Side-chain substitutions in a minibinder for ThiS

The target is the bacterial thiamine biosynthesis protein ThiS.

Target sequence: MHITLNDHLQLLTAETTVSTLLQQQQLPTEGLAVAINNTVLAKRLWPEYQLQPDDNVQLFQIVTGG

Starting binder sequence: DNLEPDSPESFRIFARRLRRLIRENPDSKTFTFKVGGYTITVRSLGSKSSARIFLDDILGKAKTMRGALNIFKEIIDLQ

Structure prediction before any mutation:
Amino acid sequence: MHITLNDHLQLLTAETTVSTLLQQQQLPTEGLAVAINNTVLAKRLWPEYQLQPDDNVQLFQIVTGG
Amino acid sequence: DNLEPDSPESFRIFARRLRRLIRENPDSKTFTFKVGGYTITVRSLGSKSSARIFLDDILGKAKTMRGALNIFKEIIDLQ
Repeated sequence: MHITLNDHLQLLTAETTVSTLLQQQQLPTEGLAVAINNTVLAKRLWPEYQLQPDDNVQLFQIVTGG
Repeated sequence: DNLEPDSPESFRIFARRLRRLIRENPDSKTFTFKVGGYTITVRSLGSKSSARIFLDDILGKAKTMRGALNIFKEIIDLQ
């Protein structure tokens, strides 16, 4: 199964969740936000959302300075 | 004080100003703004238009300043 992660194709096994994807990419989850097909996926849903073929995944870093 | 009561008018003003900031800076991957006493910086790790799409989606989901703050807190785990 192929998806797009930050505009790059990624080859994934079937039934890969967003949580698994982030672990495979060794990405820290602190301050990280995920959008799937232009819709933000709440952090609570990362372990449940199974990526679909051709999903467009975008990652964002959010930092506070207050 | 910075934890103001939920006001639809205050949120509409905030949302309008943030959308204007985004529209006036179309080549930026990074946006910095204030919400609920926090200074928030959002940086796209992909294309430069991604932060715009992300922030617009959040503004559409939030109904109040508190709602917007809660979404950001959930993302960055401020608790």

Every structure and binding outcome described here is a computational prediction, not a measurement.

Q: In round 1, what happens when the binder's Leu78, in its C-terminal loop, changes to Val?

A: The substitution is predicted to be neutral. Leu78 rests against target Thr64, while the shorter Val finds no lasting partner, suggesting that this contact matters little. The starting sequence remains the working design.

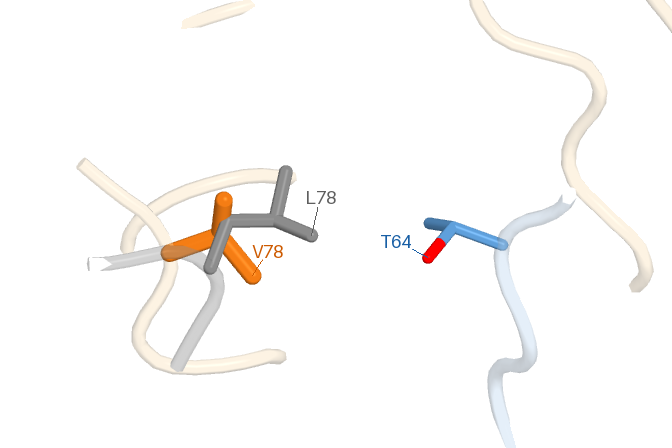
Leu78 to Val beside target Thr64, with the old side chain in gray, the new one in orange and the target in blue. Here and below, any dashes link polar atoms that lie close in one sampled model; a bond that most other predictions lack is treated as absent in the text.

Q: Round 2 combines Ala51 to Tyr with Phe54 to Tyr in the binder's second helix. What is the result?

A: The pair is predicted to impair binding severely and is dropped. Ala51 only grazes target Phe60, whereas Phe54 nestles among target Ala33, Val40, Phe60 and Ile62. The variant cannot be placed reliably on ThiS. A hydroxyl may be unwelcome in this nonpolar patch, or Tyr51 may crowd the interface.

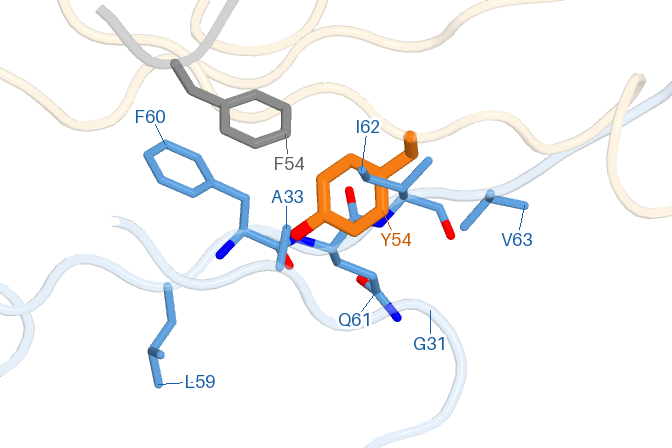
Phe54 to Tyr, superimposed on the earlier design's pose, near target Ala33, Phe60 and Ile62.

Q: How does the binder fare in round 3, with Phe54 to Met?

A: Predicted binding is about the same, so Phe stays. Met loses target Ala33 but still meets Val40, Phe60 and Ile62. A flexible hydrophobic side chain can apparently stand in for the ring.

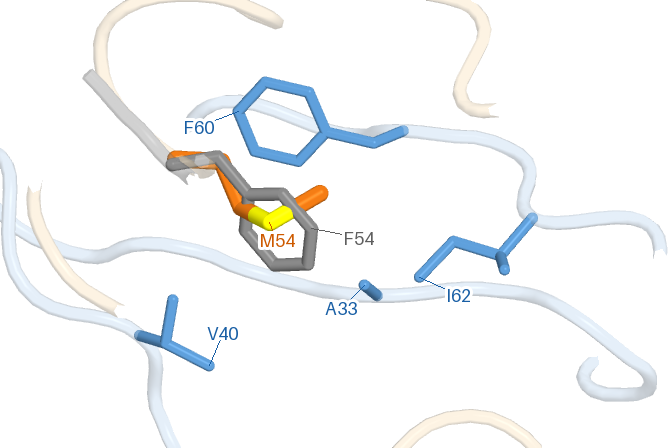
Phe54 to Met among target Ala33, Val40, Phe60 and Ile62.

Q: What does Ile76 to Asn, in the binder's third helix, do in round 4?

A: It is predicted to be neutral and is not kept. Ile76 touches target Gly31, Ile62 and Thr64. Asn lies against target Gly31 and Leu32, and hydrogen-bonds to Lys43 and the backbone of Thr29 and Leu32. These polar contacts may offset the lost packing.

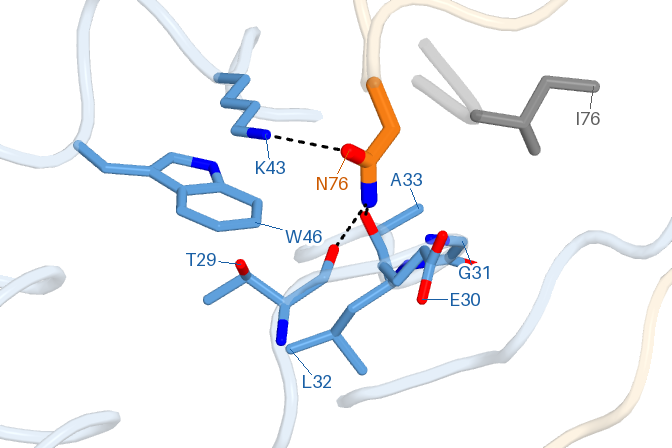
Ile76 to Asn near target Thr29, Gly31, Leu32 and Lys43.

Q: Round 5 changes the binder's Leu78 to His. How does binding respond?

A: No real change is predicted, and Leu stays. His gives up target Thr64 and merely brushes Glu30, again suggesting that the Leu contact is dispensable.

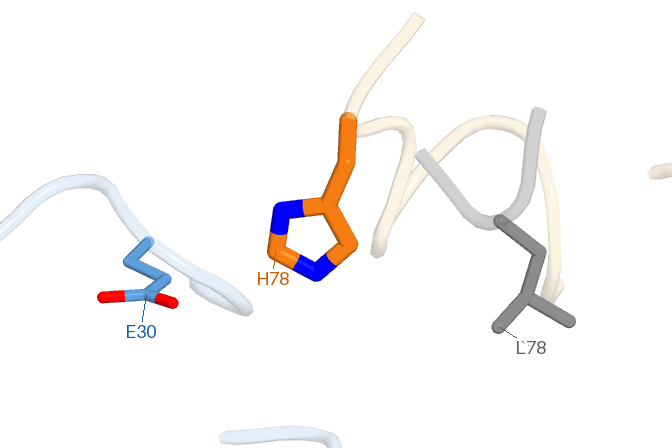
Leu78 to His near target Glu30, with the old binder superimposed on the new pose.

Q: What follows from Ile58 to Val, in the binder's second helix, in round 6?

A: This substitution is predicted to be neutral and is set aside. Ile58 only just reaches target Val40, and Val, a carbon smaller, makes no consistent contact. There was probably little to lose.

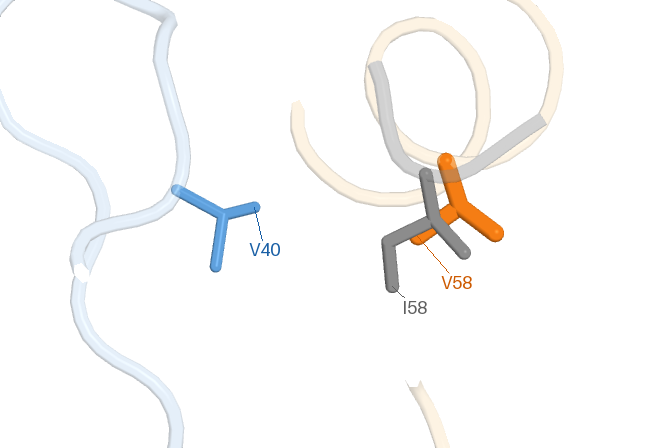
Ile58 to Val beside target Val40.

Q: Round 7 pairs Glu74 to Asp with Ile75 to Ala in the binder's third helix. What is their effect?

A: Together they are predicted to be neutral, and neither is kept. Asp74 preserves the salt bridge to target Arg44 and adds a backbone hydrogen bond with Lys43. Ala75 replaces packing against target Ala33 and Ile62 with glancing contacts. Meanwhile, binder Ile76 and Asp77 reach target Ala33 and Lys43, respectively, which may compensate.

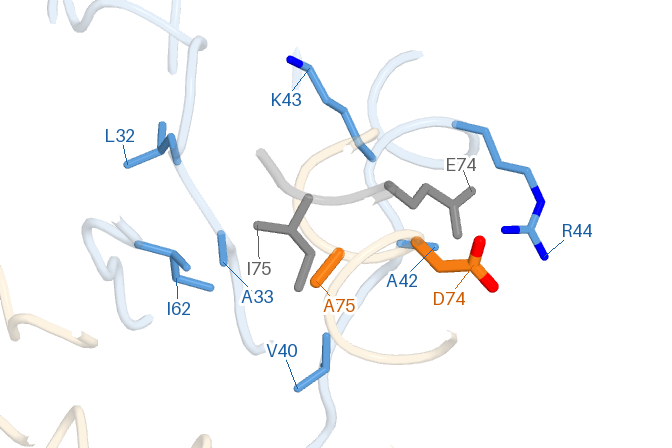
Glu74 to Asp and Ile75 to Ala near target Ala33, Lys43, Arg44 and Ile62.

Q: In round 8, what comes of Leu45 to Ile, in the loop after the binder's second strand, together with Ile76 to Tyr?

A: The combination is predicted to be deleterious and is discarded. Ile45 keeps Leu's contacts with target Leu59 and Phe60 and gains a backbone hydrogen bond to Asn6, but loses Gln61. Tyr76 touches the same residues as Ile did. Binder Ser50 and Asp57 lose their respective hydrogen bonds to target Gln58 and Val40. The fit may have shifted, though neither substitution can be blamed alone.

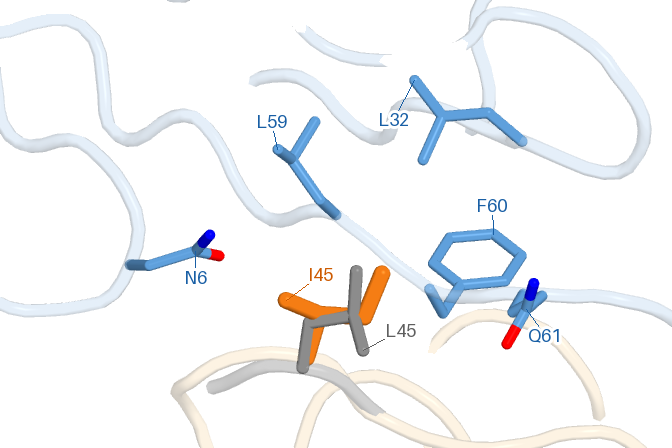
Leu45 to Ile near target Asn6, Leu59, Phe60 and Gln61.

Q: How does Thr39 to Leu, in the binder's second strand, perform in round 9?

A: The predicted effect is neutral, so Thr stays. Leu adds a touch against target Gly65 and retains the hydrogen bond to it. That bond joins the two backbones, which may explain why either side chain serves.

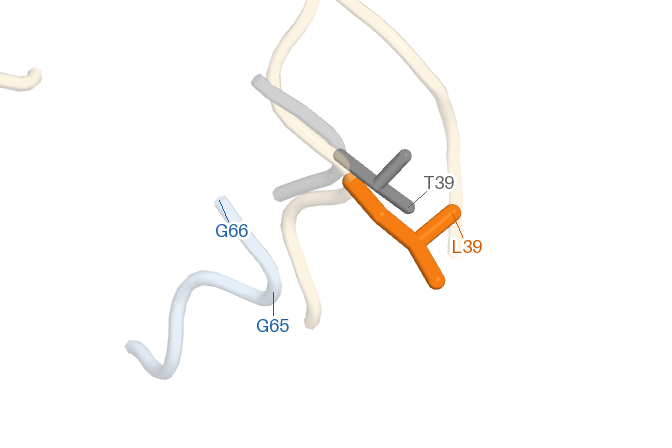
Thr39 to Leu beside target Gly65 and Gly66.

Q: Round 10 changes the binder's Leu78 to Phe. What does the ring do?

A: It is predicted to leave binding much as it is. The contact with target Thr64 disappears and nothing steady replaces it. The working design is still the starting sequence.

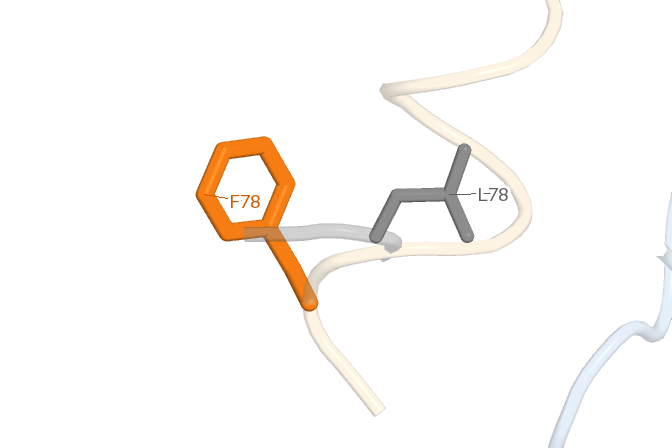
Leu78 to Phe, with the old binder superimposed on the new pose.

Q: What happens in round 11, with Arg43 to Tyr in the binder's second strand and Phe54 to Asn in its second helix?

A: The pair is predicted to be strongly deleterious and is dropped. Arg43 normally shares a backbone hydrogen bond with target Gln61, but this variant yields no trustworthy model of the complex. Small, polar Asn plausibly fails to cover the hydrophobic patch beneath Phe54, although Tyr43 may also contribute.

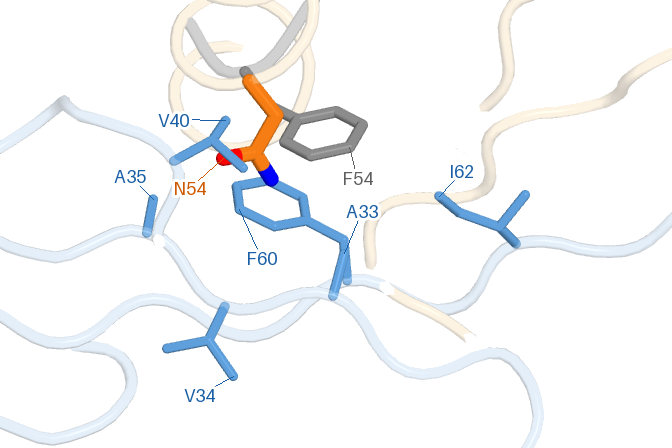
Phe54 to Asn, superimposed on the earlier design's pose, near target Ala33, Val40, Phe60 and Ile62.

Q: Round 12 brings Tyr38 to Glu, in the binder's second strand, together with Leu45 to Phe. What is the outcome?

A: The pair is predicted to improve binding, and both substitutions enter the working design. Tyr38 has no regular partner, and Glu only skims target Thr64. Phe45 retains the backbone bond to target Leu59 and the packing with Leu59, Phe60 and Gln61, while extending to Asn6 and Leu32. This broader coverage is a plausible cause, but contacts also shift along the binder's helices, and neither substitution is tested alone.

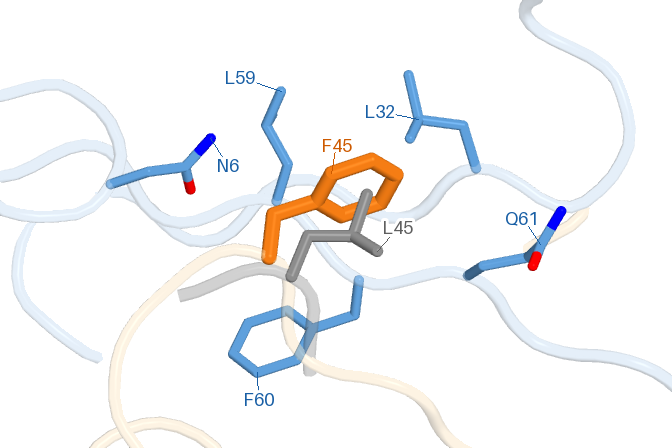
Leu45 to Phe among target Asn6, Leu32, Leu59, Phe60 and Gln61.

Q: In round 13, what is the effect of Ile40 to Val in the binder's second strand?

A: It is predicted to be beneficial and is carried forward. Both side chains lie against target Thr64, and binder Glu38 now settles against target Gly65. Val suits a strand, and its smaller size may let this stretch sit more snugly.

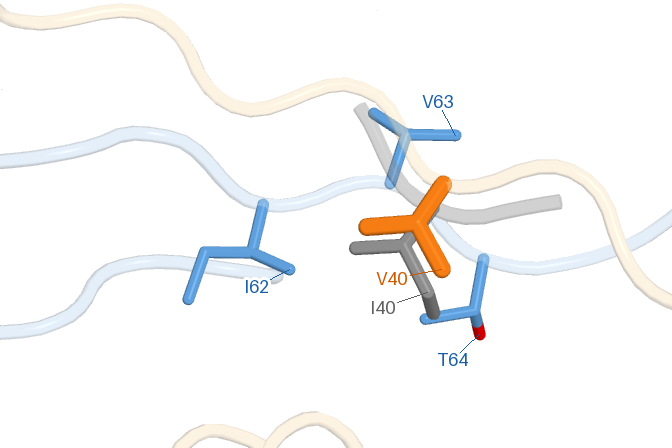
Binder Ile40 to Val beside target Ile62, Val63 and Thr64.

Q: Round 14 joins Ser44 to Ile, in the binder's second strand, with Leu78 to Trp. How do they fare?

A: They are predicted to impair binding, so the working design stands. Ser44 fits against target Phe60, whereas Ile only grazes Leu59 and Phe60, and binder Ser50 loses its Phe60 contact too. Trp78 leans on target Arg44, which Leu78 now only brushes. Branched Ile may disturb the fit around Phe60, but a cost from Trp cannot be excluded.

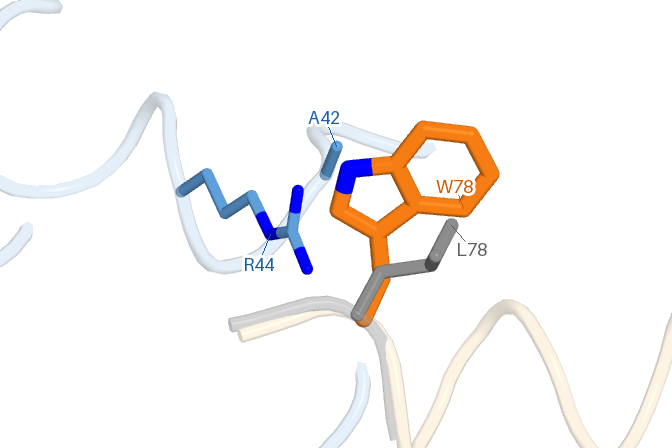
Leu78 to Trp near target Ala42 and Arg44.

Q: What does Lys48 to Ala, in the binder's second helix, bring in round 15?

A: The substitution is predicted to improve binding and joins the working design. Neither residue has a persistent target partner, so contacts do not explain the gain. Ala's general preference for helices is one possibility.

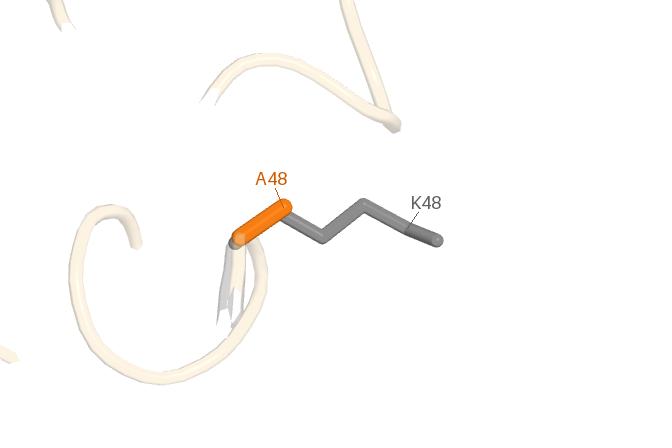
Lys48 to Ala in the binder.

Q: In round 16, how does the binder respond to Ile75 to Ala alone?

A: The change is predicted to be deleterious, and Ile stays. Ile75 sits against target Ala33 and Val40, while Ala makes only faint contact with these, Leu32 and Ile62. Lost hydrophobic packing is the likely cost. The neutral result in round 7 may reflect the accompanying Asp74 or the earlier working design.

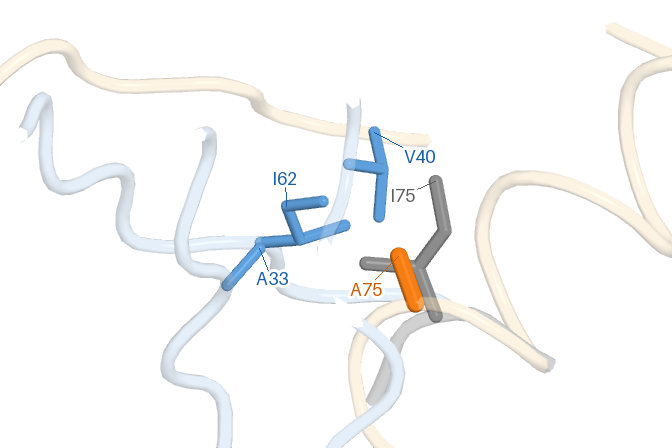
Ile75 to Ala near target Ala33, Val40 and Ile62.

The best design overall comes from round 15 and carries Tyr38 to Glu, Ile40 to Val, Leu45 to Phe and Lys48 to Ala. It is predicted to bind far better than the start, with a confidently modelled interface.

Final binder sequence: DNLEPDSPESFRIFARRLRRLIRENPDSKTFTFKVGGETVTVRSFGSASSARIFLDDILGKAKTMRGALNIFKEIIDLQ

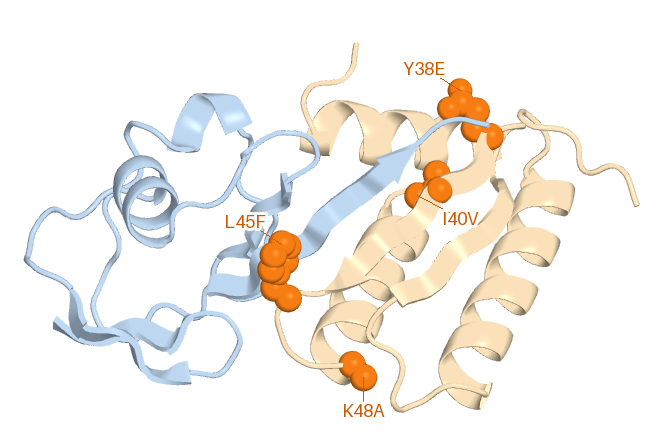
The final complex, with ThiS in pale blue, the binder in pale orange and side chains that differ from the start as orange spheres.

Against ThiS, the predictions favor backbone pairing of binder positions 39, 41, 43 and 45 with target Gly65, Val63, Gln61 and Leu59, respectively. Along this stretch of the binder they favor compact Val at 40, and aromatic Phe at 45 together with Glu38, which hydrogen-bonds to the backbone of target Gly65 in the final model. Small serines at 44 and 50 fit against target Phe60.

In the binder's helices, the predictions favor hydrophobic Phe or Met at 54 over target Val40, Phe60 and Ile62, Ile at 75 against target Ala33 and Val40, and Ala at 48. Binder positions 39, 58, 76 and 78 tolerate the single substitutions tried, without gain. The predictions argue against shrinking Ile75 on its own and, on the evidence of paired substitutions only, against polar groups at 54 and Ile at 44 or 45.